The target is a bacterial Imm33-like domain-containing protein.

Target sequence: MDRTQKVYVCIHVYEHKHPVKLVVHEDGDWMFLCGELHDDNPDNYKAIGVGHLLDWDPSLSEVLDLENNYEAERTGINSKWMRTNLLSSN

Starting nanobody, numbered sequentially along the chain: QVQLQESGGGLVQAGGSLRLSCAKSGRTSGRYSVGWFRQAPGKEREFVAAIARFGGKTNYADSVKGRFTILRDKGMNTAYLQMNSLEPEDTAVYYCAASRRDRRLREEYLFWGQGTQVTVSS

Backbone model:
């Protein structure tokens, strides 16, 4: 993934309040999220270059190969990622 | 595991309003989109409205656009369908459903409620 690739982050990740625990690759868009609930408000999401995220948390390099229409979740920074196919009900 | 339960159905006169609720137990609505579908007797279940997993973006079937509004309370695990200007053709069993995707396709919804009857009399 090019370091200038535009990705979306939740406000808690943007403000460095929470680590990334959920990564969504859906329909060509990338979201890096803290996993907490947010109000239904677009202002709770920001667009940045993925390079900034990698500078903040190098462990995110582990999920940059996430396939389109998958998500990856972990319980904390030191936990392994679990990948889920967004197109599968089971 | 997500469990869904609809409520708020009933009998209403044409031109009236009704609000349906979809209560979710388990994971919060922030990780699933919520869709409303309806099924009239002898017809296939059809898409009504959906709200996205994140950011609150909504989609509506053309037949309800401008009359129905889907809403969601963060942290209460409840989604709503506000139905205004009801017509007899809106009579159906209404189902809420949850999906990992923001699509209109019934097949992409993983969890379903049991349904609530809405009857609109003329």
């Amino acid at each position: 993934m090019d370091r200038t690739q535009k990705v979306y982050v939740c406000i808690h990740v943007y403000e460095h309040k929470h680590p990334v625990k959920l990564v969504v690759h859906e329909d060509g868009d990338w979201m890096f999220l803290c996993g907490e609930l947010h109000d239904d408000n677009p202002d709770n999401y920001k667009a940045i270059g993925v390079g900034h995220l990698l500078d903040w948390d190098p462990s995110l390099s582990e999920v940059l190969d996430l396939e389109n229409n998958y998500e990856a979740e972990r319980t904390g920074i030191n936990s392994k990622w679990m990948r889920t196919n967004l197109l599968s009900s089971n | 595991q997500v469990q869904l339960q609809e409520s708020g159905g009933g009998l209403v006169q044409a031109g009236g309003s009704l609000r349906l609720s979809c209560a979710k137990s388990g994971r919060t609505s922030g990780r699933y989109s919520v869709g409303w579908f309806r099924q009239a007797p002898g017809k296939e279940r059809e898409f009504v409205a959906a709200i996205a997993r994140f950011g609150g973006k909504t989609n509506y079937a053309d037949s309800v656009k401008g009359r129905f509004t889907i809403l969601r309370d963060k942290g209460m695990n409840t989604a709503y369908l506000q139905m205004n200007s009801l017509e007899p053709e809106d009579t159906a069993v209404y189902y809420c459903a949850a999906s990992r995707r923001d699509r209109r396709l019934r097949e992409e919804y993983l969890f379903w409620g049991q349904g609530t009857q809405v009857t609109v009399s003329s």

All structures and binding changes here are predictions from a computational model, not measurements.

Problem: Does L105->N, in the binder's CDR3, do anything to binding at all?

Solution: Not really, it is predicted to be neutral. Neither side chain keeps hold of the target, although binder L110 picks up a contact with target S88. The starting design remains the incumbent, the design each variant is built from and compared with.

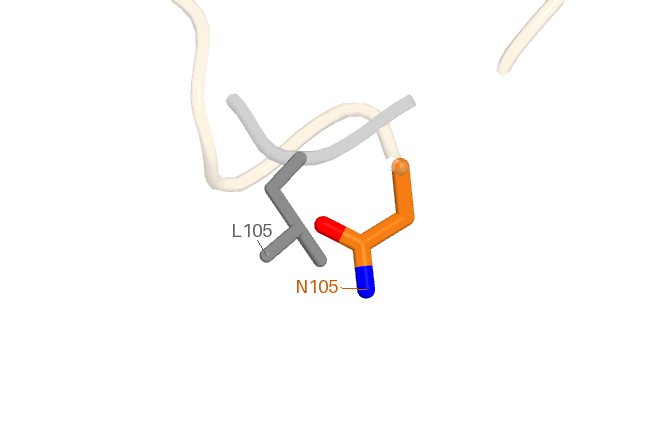
L105->N, with no target residue close enough to draw; close-ups show old side chains in gray, new ones in orange and target residues in blue. Here and below, any dashes link polar atoms that lie close in one sampled model; a bond that most other predictions lack is treated as absent in the text.

Problem: Does R53->N, in CDR2, compromise recognition of the target?

Solution: Yes, predicted recognition is compromised. Binder R53 forms a salt bridge with target E71, and the variant cannot be placed reliably. Asparagine is shorter and uncharged, so losing that bridge is the likely cause. R53 stays.

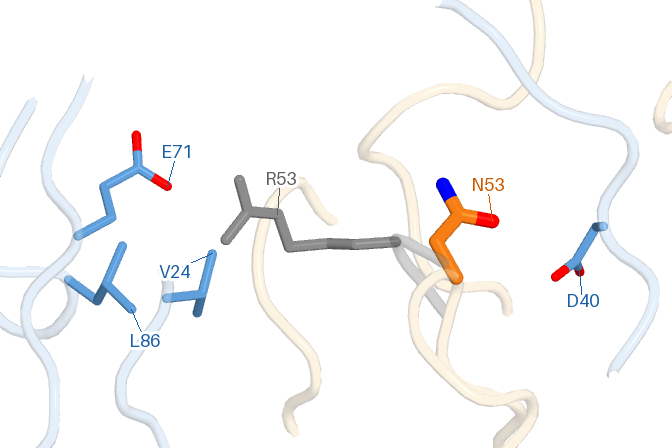
R53->N beside target V24, D40, E71 and L86.

Problem: Are the CDR1 swaps T28->S and R31->Q tolerated without loss of affinity?

Solution: No, predicted affinity is lost. Binder T28 has no lasting contact, whereas R31 pairs with target E73, and the variant's binding mode is uncertain. Removing the charge is the likelier culprit, but neither swap is tested alone. Both are dropped.

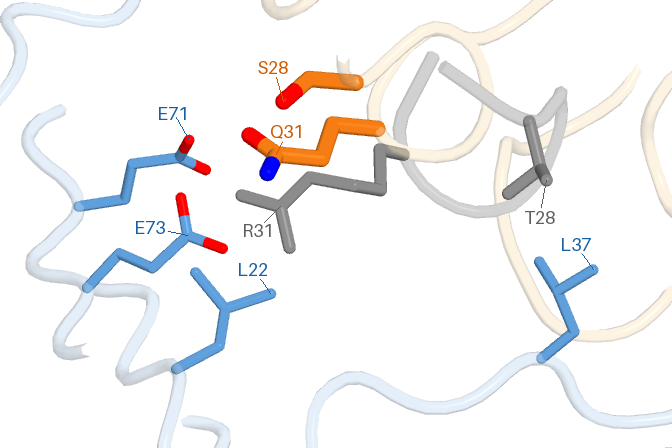
R31->Q and T28->S laid onto the earlier pose, with target L22, L37, E71 and E73.

Problem: Does G55->R, in CDR2, change binding at all?

Solution: Yes, it greatly strengthens predicted binding. The glycine only grazes target D40, N41, P42 and Y45. Arginine lies against target Y8 and Y45 and hydrogen-bonds to Y8, apparently filling unused space with a long side chain suited to aromatic rings. The backbone of binder G56 gains a hydrogen bond to target D40, while binder R103 loses its salt bridge to target D27. This variant becomes the incumbent.

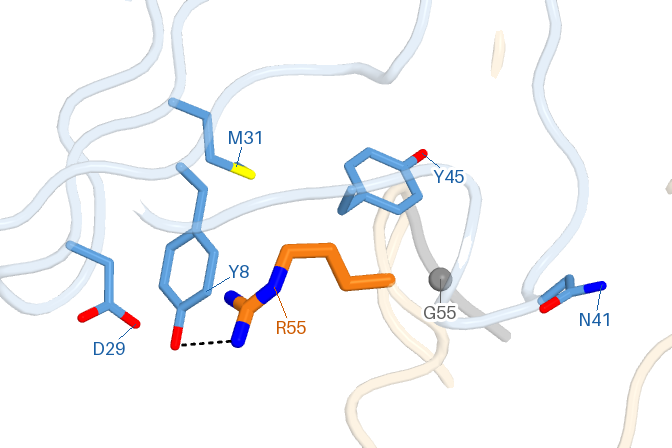
G55->R among target Y8, D29, M31, N41 and Y45.

Problem: Does R103->Y, in CDR3, compromise recognition?

Solution: No, modelled recognition is unaffected. Binder R103 now only brushes target L87, and tyrosine finds no regular partner, so little seems to be at stake. The incumbent stands.

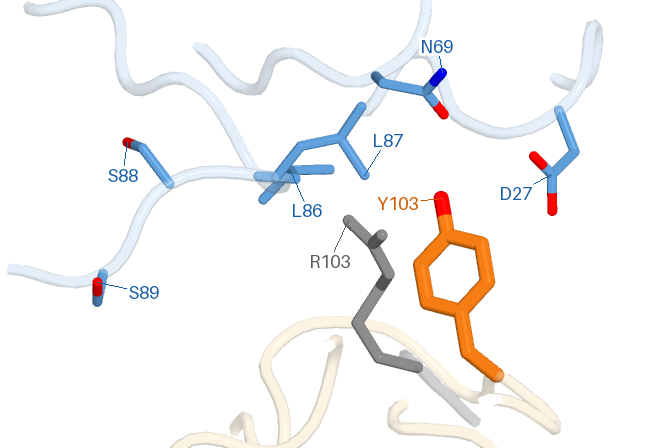
R103->Y near target D27, N69 and L86 to S89.

Problem: Is F54->W, in CDR2, tolerated without loss of affinity?

Solution: No, predicted affinity falls sharply. Binder F54 rests on hydrophobic target M31 and L33. Tryptophan keeps both and also reaches target L22, but binder M76, in the framework, loses contact with target D39. The larger ring may fit only by shifting the binder. F54 stays.

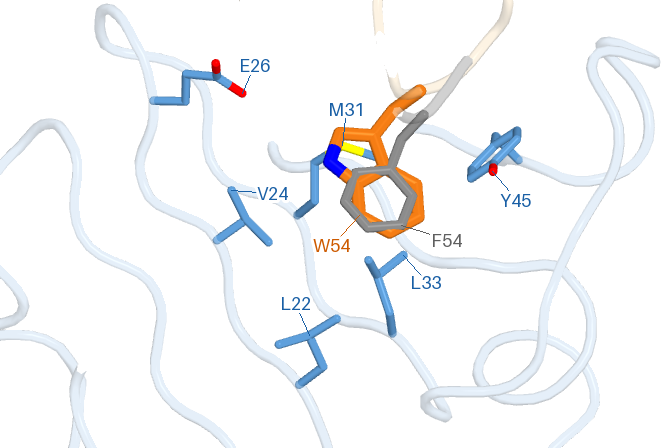
F54->W against target L22, V24, M31, L33 and Y45.

Problem: Do F54->G and G56->V together do anything to binding?

Solution: Yes, they greatly weaken predicted binding, and no dependable placement emerges. Glycine removes the ring that covers target M31 and L33, while branched valine may disturb the backbone hydrogen bond to target D40. Either could be responsible, and neither is kept.

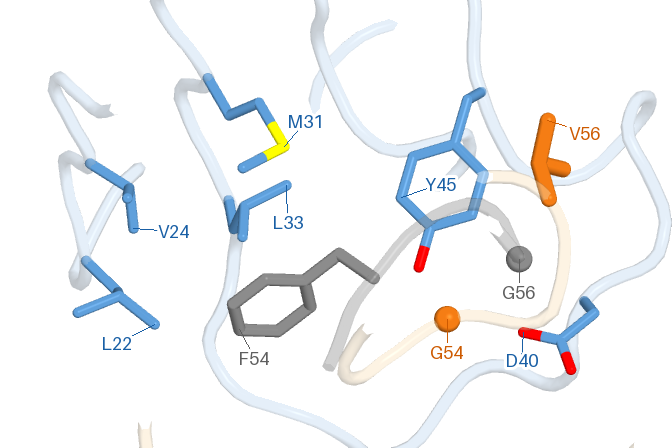
F54->G and G56->V laid onto the earlier pose, with target M31, L33, D40 and Y45.

Problem: Do T28->D and G30->H, in CDR1, compromise recognition?

Solution: No, predicted recognition improves. Binder position 28 stays clear of the target, but H30 meets target L37, where glycine offered nothing. Binder R103 also regains its bridge to target D27. The added ring plausibly helps, though the swaps cannot be credited separately. Both enter the incumbent.

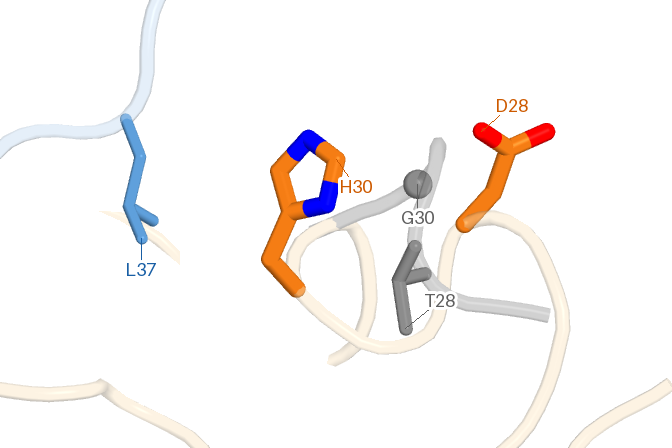
G30->H and T28->D with target L37, the old binder laid onto the new pose.

Problem: Are A52->S and G56->A, in CDR2, tolerated without loss of affinity?

Solution: Yes, and predicted affinity even improves. Binder position 52 has no persistent contact either way. A56 trades glycine's backbone hydrogen bond for close packing against target D40. Binder F54 gains contact with target Y45 and binder R55 pairs with target D29, although the R103 bridge goes again. Together, the swaps may seat CDR2 more snugly, and both are carried forward.

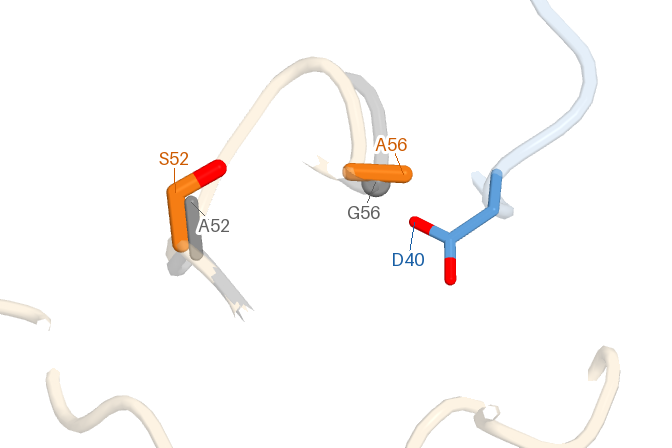
G56->A and A52->S with target D40.

Problem: Does combining A56->G with the CDR3 swap D102->F affect binding?

Solution: Yes, it weakens predicted binding by a wide margin. Binder position 56 returns from packing against target D40 to hydrogen-bonding with it. F102 removes a negative charge near target E26 and D27 but scarcely reaches E26, and binder R103 recovers its bridge to D27. Lost packing may contribute, but the contacts do not explain so large a drop. The incumbent stands.

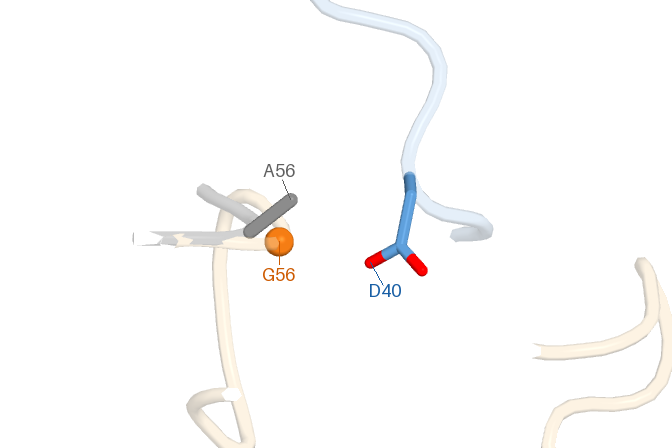
A56->G beside target D40.

Problem: Does A56->G with S99->A, in CDR3, compromise recognition?

Solution: Yes, predicted recognition suffers. Binder position 99 has no stable contact as serine or alanine. G56 again gives up packing for a hydrogen bond to target D40, and the R103 bridge again returns. Two losses sharing A56->G suggest that the methyl group matters, without isolating it. Neither swap is kept.

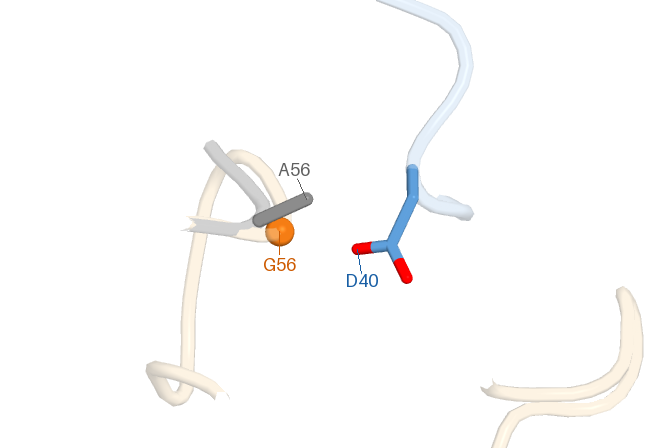
A56->G next to target D40.

Problem: Are H30->I in CDR1 and E108->M in CDR3 tolerated without loss of affinity?

Solution: No, much of the predicted affinity is lost. Binder H30 leans on target L37, and binder E108 just skims target L87. Hydrophobic replacements might seem to suit those leucines, but the model cannot settle on a complex, leaving the cause unclear. Both are discarded.

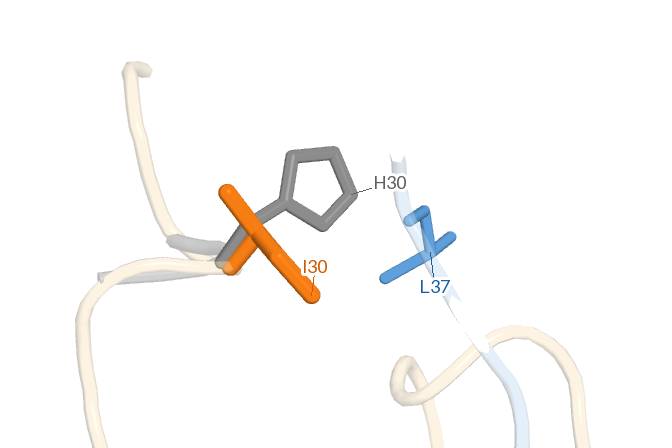
H30->I laid onto the earlier pose, with target L37.

Problem: Do R53->F in CDR2 and L110->F in CDR3 do anything to binding?

Solution: Yes, predicted binding is far weaker, with no trustworthy pose. Binder L110 has only a glancing contact with target S88, whereas R53 holds target E71. Like asparagine, phenylalanine cannot form that salt bridge, which makes position 53 the main suspect. The incumbent stands.

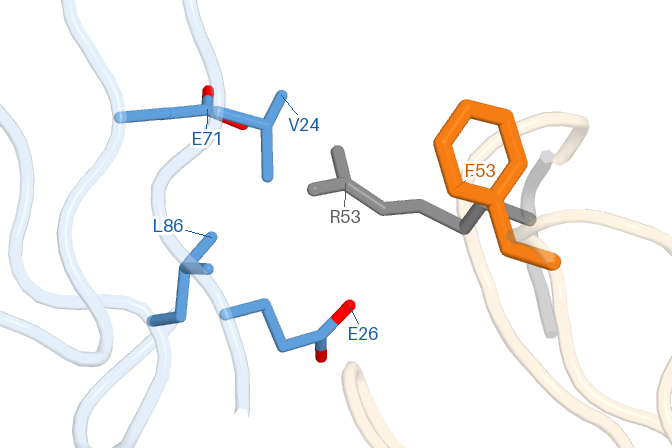
R53->F near target V24, E26, E71 and L86.

Problem: Do D102->F and R103->T, in CDR3, compromise recognition?

Solution: No, recognition is predicted to improve. Binder D102 sits near the like charges of target E26 and D27, while F102 is neutral and hydrogen-bonds to E26 through its backbone. T103 gives up arginine's faint contact with target L87. Two salt bridges disappear, binder R55 to target D29 and binder R101 to target E26. Relieving repulsion may help, but D102->F fared badly alongside A56->G, so any benefit seems to depend on context. The pair joins the incumbent.

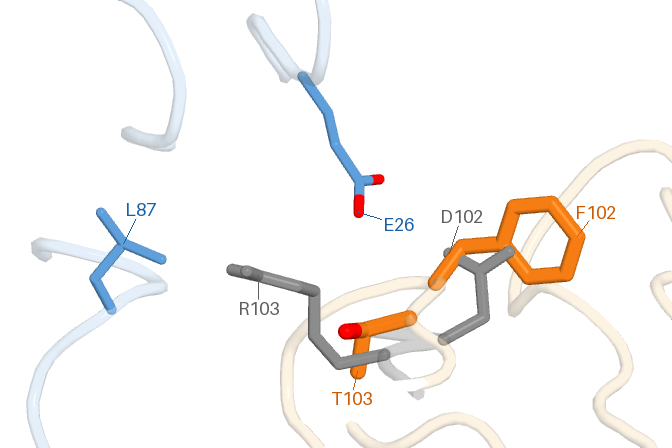
D102->F and R103->T with target E26 and L87.

Problem: Is L110->T tolerated without loss of affinity?

Solution: Yes, with predicted affinity about unchanged. Binder L110 now rests against target S89, which the smaller threonine hardly reaches. This contact near the target's C-terminus appears dispensable. The incumbent stands.

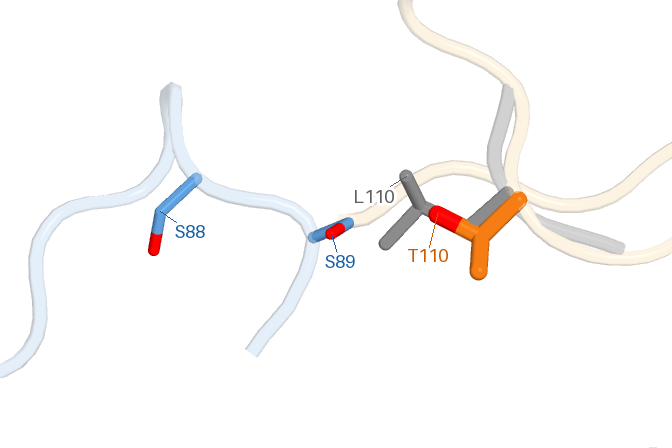
L110->T beside target S88 and S89.

Problem: Does L110->W do anything to binding at all?

Solution: Not really, the model finds it neutral. Tryptophan spans both target S88 and S89, but small polar serines probably offer a large ring little to bury. L110 stays.

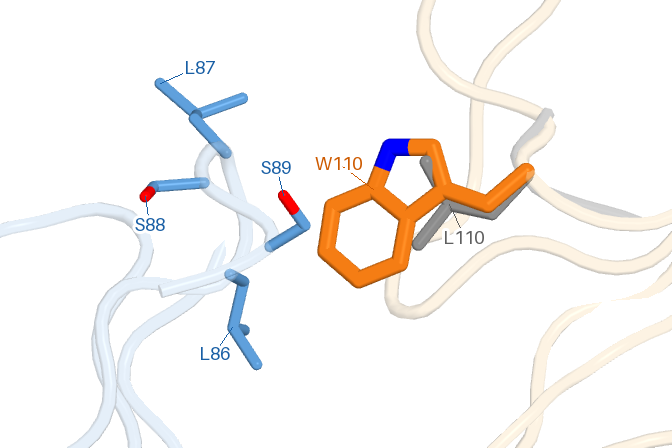
L110->W along target L86 to S89.

Problem: Do R55->K in CDR2 and R100->G in CDR3 compromise recognition?

Solution: Yes, predicted recognition is severely compromised. Binder K55 still lies against target Y8, M31 and Y45 but lacks the hydrogen bond to Y8. G100 loses the salt bridge to target E71 and most of the contact with target L86. Binder M76 also leaves target D40, and new contacts from binder R101 to target E26 and binder L110 to target S88 do not compensate. Either arginine could account for the drop, and both stay.

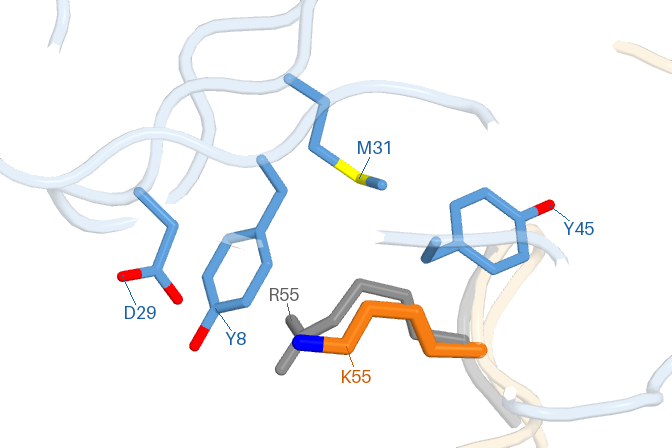
R55->K among target Y8, D29, M31 and Y45.

The last incumbent is the best design overall, carrying T28->D, G30->H, A52->S, G55->R, G56->A, D102->F and R103->T. It has a confidently modelled interface and is predicted to bind far better than the start.

Final sequence: QVQLQESGGGLVQAGGSLRLSCAKSGRDSHRYSVGWFRQAPGKEREFVAAISRFRAKTNYADSVKGRFTILRDKGMNTAYLQMNSLEPEDTAVYYCAASRRFTRLREEYLFWGQGTQVTVSS

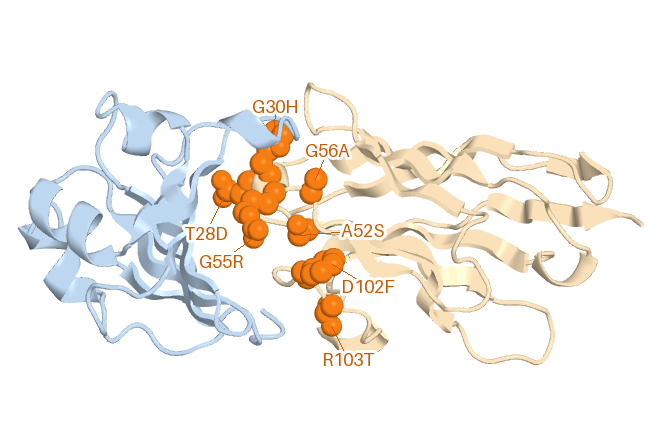
The final complex, with the target pale blue, the binder pale orange and changed side chains as orange spheres.

The predictions favor a binder that meets this target's acidic residues with positive charge. Binder R31, R53 and R100 converge on target E71, with R31 also reaching E73. Binder K57, R72 and R101 pair with target D29, D40 and D27, respectively, and R100 and R101 also cover target L86.

In CDR2, they favor phenylalanine at 54 against target M31, L33 and Y45, arginine at 55 against target Y8 and Y45, and probably alanine at 56 against target D40. Binder M76 adds packing against target L37, D39 and D40. Histidine at 30 and uncharged residues at 102 and 103 look useful, though only as parts of paired swaps.

The changes to avoid are removing the arginines around target E71, enlarging or deleting the ring at 54, and probably returning 56 to glycine. The single swaps at binder positions 103, 105 and 110 make little predicted difference, and an extra contact alone is no assurance of a better design.